# Antibody variants against a Streptomyces acyl carrier protein

The target was an acyl carrier protein from Streptomyces.

Target sequence: MTTDPTAMRILAEITAMLVQTVGDEFLLAEEVTFDTTFNEDLALESIEFVALAELLRQRYGAAADLISFLAEKDMEEILALTVGDLVAHISGTPVSAPAA

Starting antibody Fv, with heavy (HC) and light (LC) variable domains each numbered sequentially: VH: QVQLLESGGKLVKPGGSLRLSCAASGFTNSPRSMIWIRQAPGKGLEWISYIGKSGKVMIYADSLMGRFTISRDNAKNSLYLQMNSLRTEDTAVYYCARQEVYINSDGALAFTLEHWGQGTLVTVSS VL: DIVMTQSPLSLPVTPGEPASISCRSSQSLLFFNGNDQFEWYLQKPGQSPQLLIYLASNRASGVPDRFSGSGSGTDFTLKISRVEAEDAGVYYCMQSVEIPRTFGGGTKVEIK

The two are predicted to dock like this:
Amino acid sequence: MTTDPTAMRILAEITAMLVQTVGDEFLLAEEVTFDTTFNEDLALESIEFVALAELLRQRYGAAADLISFLAEKDMEEILALTVGDLVAHISGTPVSAPAA
Amino acid sequence: QVQLLESGGKLVKPGGSLRLSCAASGFTNSPRSMIWIRQAPGKGLEWISYIGKSGKVMIYADSLMGRFTISRDNAKNSLYLQMNSLRTEDTAVYYCARQEVYINSDGALAFTLEHWGQGTLVTVSS
Amino acid sequence: DIVMTQSPLSLPVTPGEPASISCRSSQSLLFFNGNDQFEWYLQKPGQSPQLLIYLASNRASGVPDRFSGSGSGTDFTLKISRVEAEDAGVYYCMQSVEIPRTFGGGTKVEIK
């Protein structure tokens, strides 16, 4: 698959949010990829999860907030959730746009 | 007002087949994943099978050895369990349950079984 | 599969007395957001199971204050501060950190 420049930019932005939230002594930016899982690779603390949700809302608006995104998913999807899934959601999230 | 109602439980001979149904009514949100759970007389609860909201992901307890098939029809708000090659140890009350995904602004994320049917009894006996 | 081990198996209790039920999991139940994906259910005689506690310590809607859950990781406890007659039944712990979900063997609470 070709690498989408918009997806790469969003990955870099989310990576910066993750490092800001967790701290660069625990997470290095080059460790985060589209395949990085929330459950197994990141394992955020509750406060870090909430902080990430706030950063996403500030940067991408209410339509891209993490809580709305997760509320749509089944348990098996959340168990396997990756940073790439979040990037795809953000790049495809319309602001008041018609249904696709 | 929300309800899950299992049906189809009856007496069946060993080696026989039976199809259980679970009808959902009163739910106003999108389809959710569903679970079959059984309870042998005087025993504990045993998870049997899971099906995702779209019906495309299906997961089974290893103890079933491929004898059961879970399915759903979202147009009919119905969940099914096809049980084949039944054995006496399959005798149980079979429950369907709907899994809720709860999430709030404080970061809580839970997968709860708030809604259970009343159960349907399957008896496997000669 | 995650094994859930409950104790005791049977718990006779005098009305008004406290009760305590333990559950241990074979591996950590902490989820990626820091929540413990752990629940307590009560099955009253002749009824379907009902949710009591989710995320280890949160009471479900309509559950009385006398029920409290605690613990994290692998060790969890349900306490009933003053047992009442309607509390009789079998209590089950359950993990929701992975599929398949698994239950403890149950604790039968009997009112003497």

All structures and binding outcomes here came from computed models of the interface, and none was measured.

## CDR-H3 and the light-chain loops

The first variant carried HC G107F. In the starting design, which served as the parent, this CDR-H3 glycine only grazed target F49 and V50. Predicted affinity was essentially unchanged, and the parent was kept. The phenylalanine lay against target F49, V50, A53, L66, I67 and L70, and HC S33 gained a backbone hydrogen bond to target D74. Meanwhile, LC F31 lost contact with target N39, LC F32 lost its backbone hydrogen bond with target L44, and LC N33 came away from target F49. An aromatic ring suits such a nonpolar patch, but the losses in CDR-L1 may have offset its contribution.

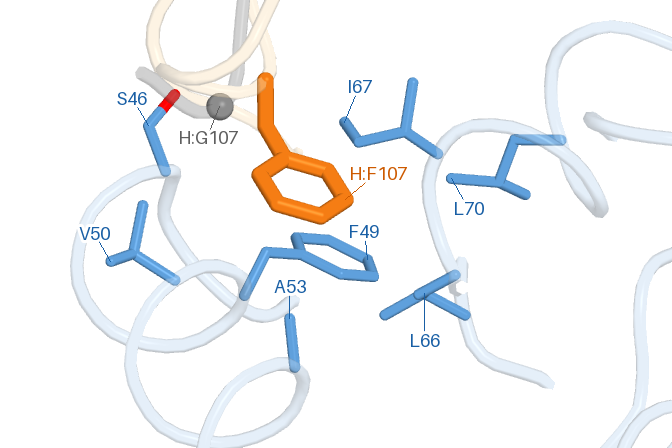
HC G107F is shown with target S46, F49, V50, A53, L66, I67 and L70, with the old side chain in gray, the new one in orange and target residues in blue. Only one of the repeated predictions is pictured each time, with dashes for its possible hydrogen bonds; the description keeps to bonds found in a majority of the models.

LC I99V shortened a CDR-L3 isoleucine that rested on target M75, E76 and L79. Predicted affinity was far lower, and the parent stayed. No reliable pose was obtained, so the valine's contacts were unknown. Valine is also nonpolar and branched, but it is one carbon smaller, which suggested that reach mattered here.

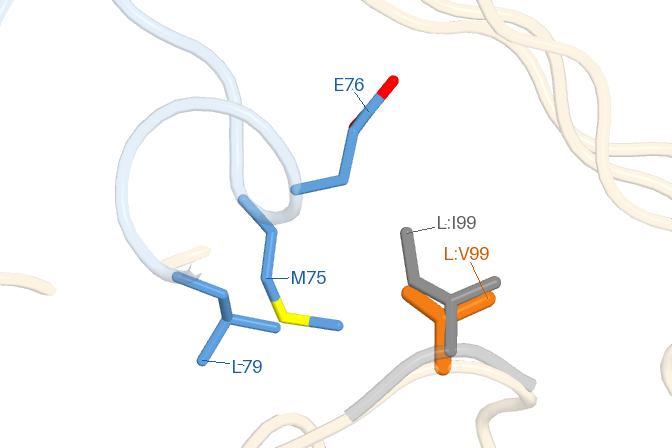
LC I99V is shown with target M75, E76 and L79.

In CDR-H3, HC N104T replaced an asparagine that made only marginal contact with target I67. The mutation was predicted to impair binding severely and was dropped. The complex could not be modelled with confidence, and so faint an original contact did not explain the result. Threonine branches close to the backbone and might have disturbed the shape of the loop.

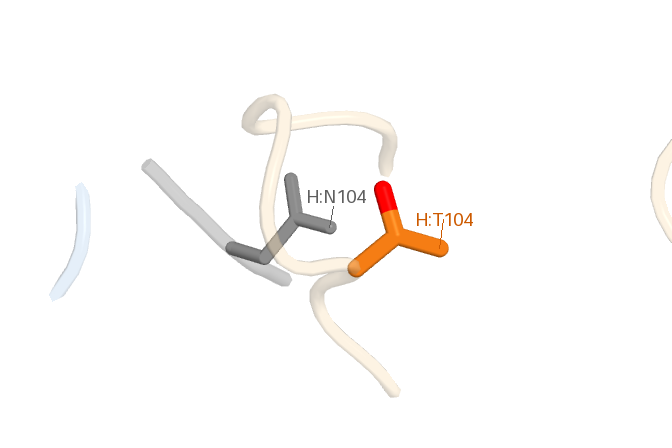
HC N104T is shown, with no target residue close enough to be drawn.

The next variant combined HC I103V/G107F with LC F32M. HC I103 had packed against target I67, L70 and A71, while HC G107 had skimmed target F49 and V50. LC F32, in CDR-L1, had touched target F38, N39, F49 and I78 and shared a backbone hydrogen bond with target L44. Predicted affinity was higher, and this variant became the parent.

HC V103 kept the isoleucine's partners, and HC F107 again covered the patch formed by target F49, V50, A53, L66, I67 and L70. LC M32 retained target F38, N39 and F49 and made a backbone hydrogen bond to N39, but gave up target I78 and the bond with L44. HC D106 gained a backbone hydrogen bond to target S46, while LC G34 lost one with target L44. A smaller valine and a flexible methionine may have accommodated the new ring better. However, HC G107F alone had been neutral and the other two mutations were never tested singly, so the credit belonged to the combination.

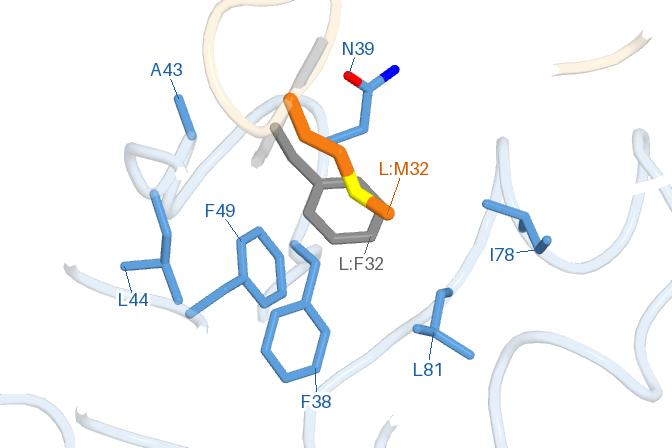
LC F32M is shown with target F38, N39, A43, L44, F49, I78 and L81.

LC I99G removed the side chain that had contacted target M75, E76 and L79. Predicted affinity fell sharply, and the mutation was discarded. As with valine, no dependable pose emerged. Both results were consistent with a need for enough nonpolar bulk to span these target residues, although glycine could also have loosened the loop.

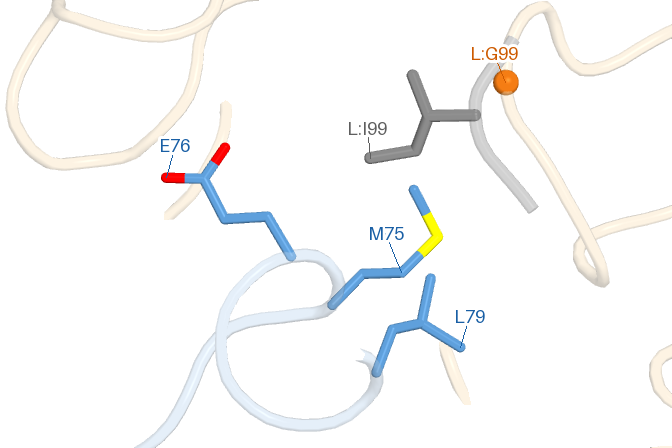
LC I99G is shown with target M75, E76 and L79.

## Around target A71, I78 and F49

HC R32Q altered a CDR-H1 arginine that donated a hydrogen bond to the backbone of target A71. Binding was predicted to be greatly impaired, so arginine remained. The variant's placement on the target was too uncertain to assign contacts. Glutamine can donate hydrogen bonds too, but it is shorter and uncharged. The length and positive charge of arginine probably suited a backbone carbonyl close to the acidic target residues E72 and D74.

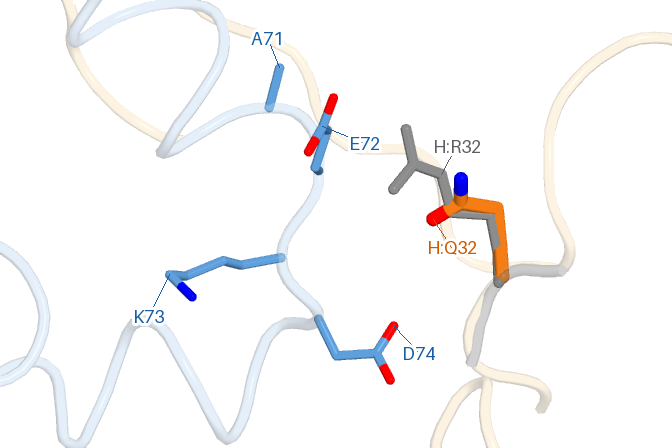
HC R32Q, laid onto the earlier design's pose, is shown with target A71, E72, K73 and D74.

HC L109I exchanged a CDR-H3 leucine, which lay against target I78, for its isomer. This was predicted to improve binding, and the variant became the parent. The isoleucine touched the same target residue, so the contacts offered no explanation. Moving the branch point nearer the backbone may have refined the fit or steadied the loop.

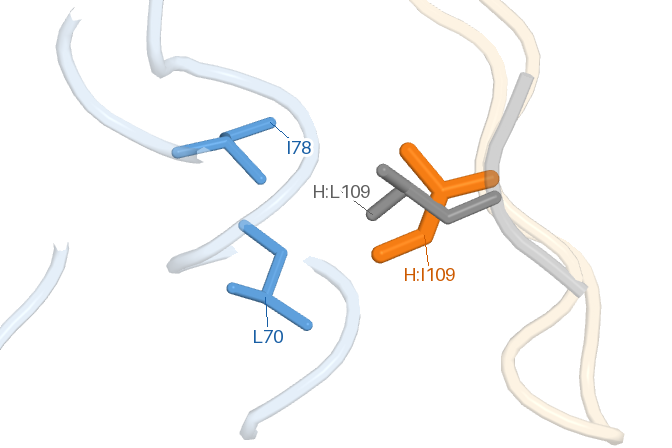
HC L109I is shown with target L70 and I78.

LC N33D put a negative charge into CDR-L1, where the asparagine had packed against target F49 and formed a backbone-to-backbone hydrogen bond with target S46. Predicted affinity was lower, and the parent was retained. The aspartate kept that bond and added another to S46, but it no longer packed against F49, and HC F107 lost target L70. A carboxylate was probably a poor neighbour for the acidic target E45 and the nonpolar F49, and the extra hydrogen bond apparently did not compensate.

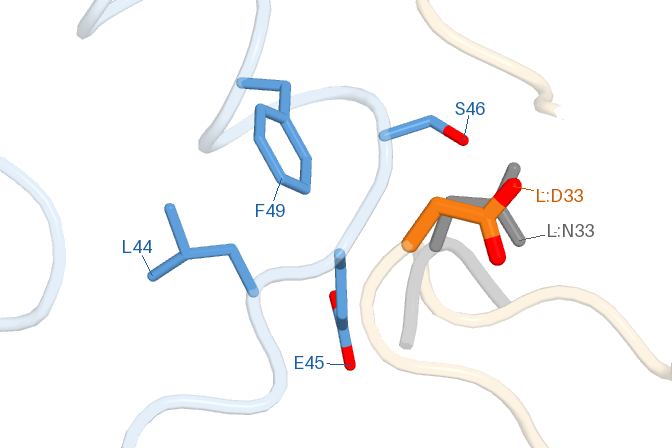
LC N33D is shown with target L44, E45, S46 and F49.

With HC S105Y, a large aromatic residue replaced a CDR-H3 serine that brushed target V50 and I67. The variant had about the same predicted affinity as the parent and was not adopted. The tyrosine did pack against target I67, but a contact at the edge of the patch may have buried too little surface to matter.

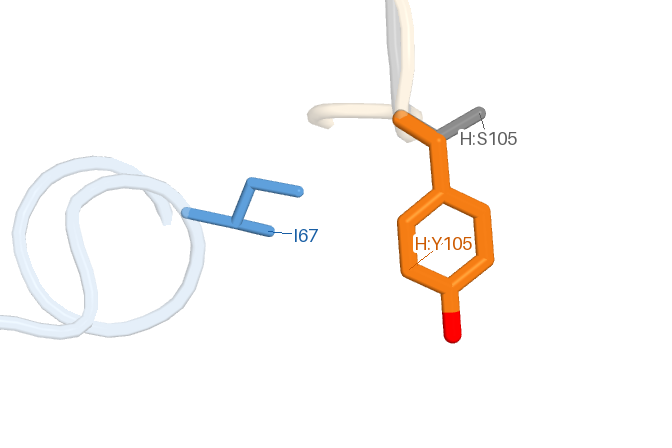
HC S105Y is shown with target I67.

HC F107L removed the ring that covered target F49, V50, A53, L66, I67 and L70. Predicted affinity held steady, and phenylalanine stayed in the parent. Leucine still reached target F49, V50, L66 and I67, though not A53 or L70, and HC D106 lost its backbone hydrogen bond to target S46. The patch therefore seemed to accept an aliphatic side chain as readily as an aromatic one.

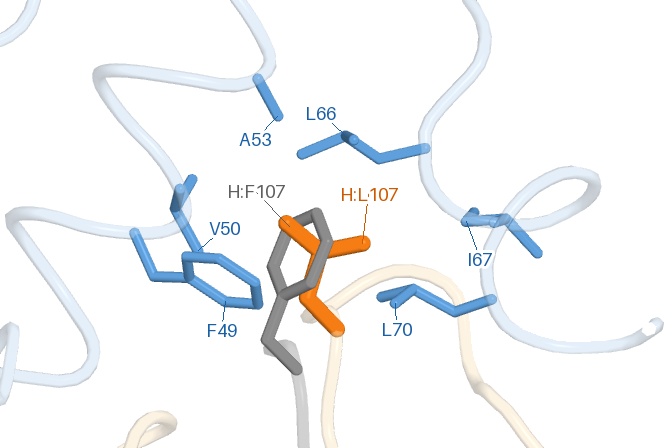
HC F107L is shown with target F49, V50, A53, L66, I67 and L70.

## The target segment from D74 to L79

HC S33A removed the hydroxyl from a CDR-H1 serine that had a backbone hydrogen bond to target D74. Predicted affinity rose, making this variant the new parent. Alanine preserved the bond and also packed against D74. Elsewhere, LC F31 lost contact with target N39, and LC N33 lost its backbone bond with target S46. The hydroxyl was evidently dispensable, and a methyl group may have fitted closely without the cost of burying a polar atom.

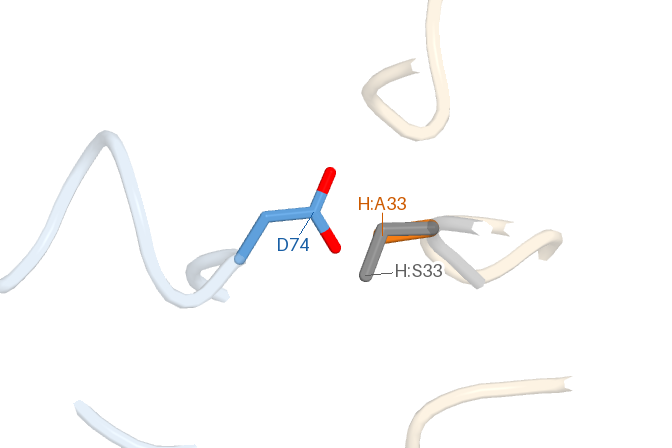
HC S33A is shown with target D74.

LC I99V was then made in this newer parent, where the isoleucine still lay across target M75, E76 and L79. It was predicted to impair binding, though less drastically than before, and was not kept. This time there was a pose to inspect: valine touched only target M75, while LC F31 regained target N39. The loss of target E76 and L79 supported the inference that the position needed the reach of isoleucine.

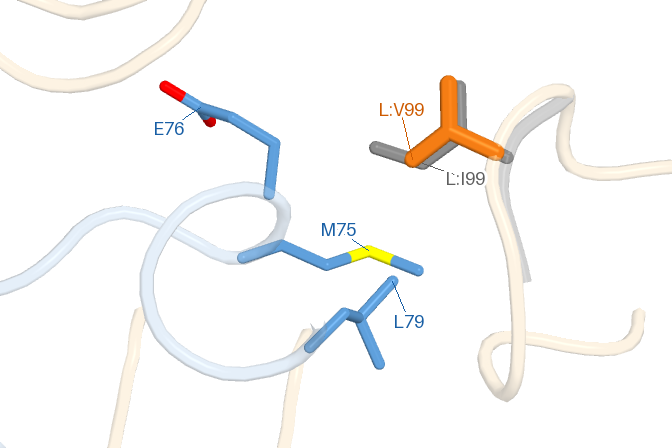
LC I99V is shown with target M75, E76 and L79.

Next door in CDR-L3, LC E98Q neutralized a glutamate that lay just within reach of target M75 and L79. There was no appreciable change in predicted affinity, so the parent stood. Glutamine made the same slight contacts, and LC N33 recovered its backbone bond with target S46. The charge at this peripheral position appeared to matter little.

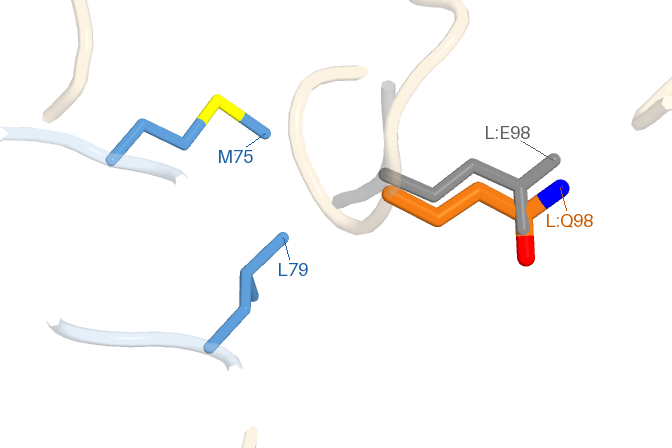
LC E98Q is shown with target M75 and L79.

Another variant joined HC G52S/V57T, both in CDR-H2, with LC I99V. HC G52 had lightly touched target D74 and E76, HC V57 had packed against target E76, and LC I99 had spanned target M75, E76 and L79. Predicted affinity was much lower, and none of the mutations was carried forward. HC S52 and HC T57 kept their predecessors' contacts, whereas LC V99 again reached only target M75. Because LC I99V alone had cost less in the same parent, the CDR-H2 mutations probably added to the penalty. The contacts did not show how, and their separate effects were unknown.

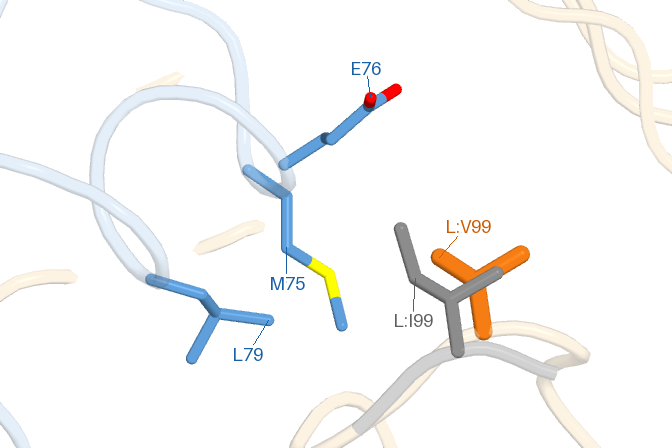
LC I99V is shown with target M75, E76 and L79.

## The rim near target L44, S46 and I67

LC N33G removed an asparagine side chain that, in the current parent, only grazed target L44 and S46. The mutation was predicted to improve binding and was taken into the parent. Glycine formed a backbone-to-backbone hydrogen bond with target L44, and LC F31 regained target N39, although HC I109 lost its packing against target I78. Glycine allows backbone angles that other residues disfavor, which may have let CDR-L1 settle against the target loop. Unlike aspartate, it also brought no charge near target E45.

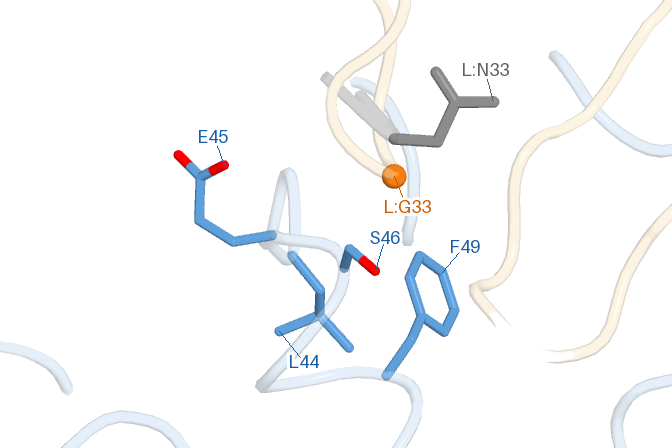
LC N33G is shown with target L44, E45, S46 and F49.

HC N104Y enlarged the CDR-H3 residue that sat at the fringe of target I67. Predicted affinity was comparable to that of the parent, which was kept. Tyrosine made no more contact than asparagine had. Its acceptance suggested that the earlier threonine result reflected branching near the backbone more than a need for asparagine, although the two variants had different parents.

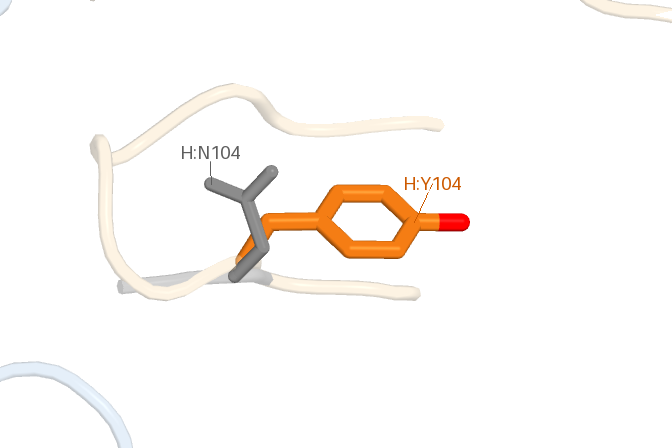
HC N104Y is shown, with no target residue near enough to be drawn.

HC D106Y replaced a CDR-H3 aspartate that had a backbone hydrogen bond to target S46. Binding was predicted to be about the same, and the mutation was not retained. The bond persisted with tyrosine, while HC K53 lost a salt bridge with target E77. A bond made through the backbone probably placed few demands on this side chain.

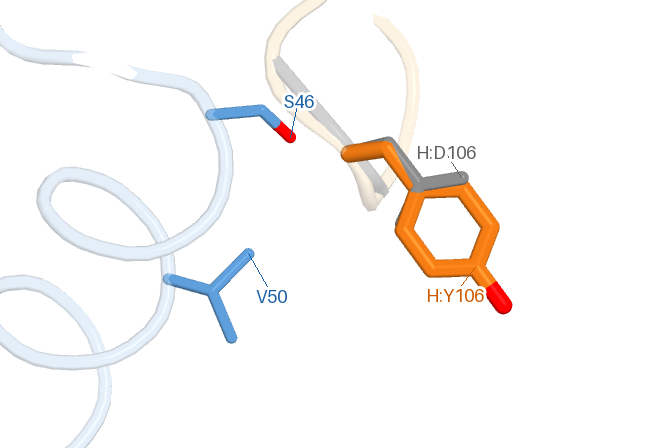
HC D106Y is shown with target S46 and V50.

## The interface as a whole

The best design overall was the parent produced by LC N33G. It carried HC S33A/I103V/G107F/L109I and LC F32M/N33G. Its predicted affinity was far higher than that of the starting design, and its interface was modelled with confidence.

Final sequences: VH: QVQLLESGGKLVKPGGSLRLSCAASGFTNSPRAMIWIRQAPGKGLEWISYIGKSGKVMIYADSLMGRFTISRDNAKNSLYLQMNSLRTEDTAVYYCARQEVYVNSDFAIAFTLEHWGQGTLVTVSS VL: DIVMTQSPLSLPVTPGEPASISCRSSQSLLFMGGNDQFEWYLQKPGQSPQLLIYLASNRASGVPDRFSGSGSGTDFTLKISRVEAEDAGVYYCMQSVEIPRTFGGGTKVEIK

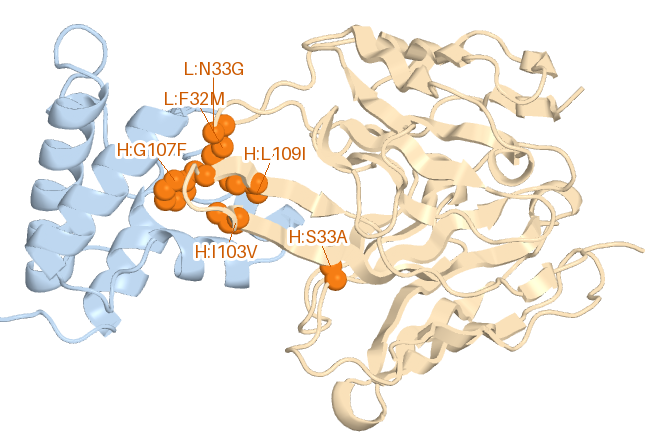
The whole final complex is shown with the target in pale blue, the binder in pale orange and the side chains that differ from the start as orange spheres.

The predictions favored nonpolar side chains of suitable shape on the target's helices. The clearest case was isoleucine at LC 99, reaching target M75, E76 and L79, with HC F111 and LC F31 covering target I78 nearby. HC V103 and HC F107 occupied the patch around target F49, I67 and L70, where leucine served about as well at HC 107. Isoleucine was preferred to leucine at HC 109, although it no longer packed against the target in the final model.

Along the acidic stretch from target E72 to E77, the models favored arginine at HC 32, bonding to the backbone of target A71 and K73, and a small alanine at HC 33 against target D74. HC K53 and HC Y50, neither of which was varied, supplied a salt bridge with target E77 and hydrogen bonds to target E76, respectively. On the CDR-L1 side, glycine at LC 33 paired with the backbone of target L44, beside a methionine at LC 32 that had arrived as part of a combination.

The predictions argued against shortening LC I99, exchanging HC R32 for glutamine, and placing aspartate at LC 33 or threonine at HC 104. They gave no reward for tyrosine at HC 104, 105 or 106, favoring a close fit at the central contacts over added bulk at the rim.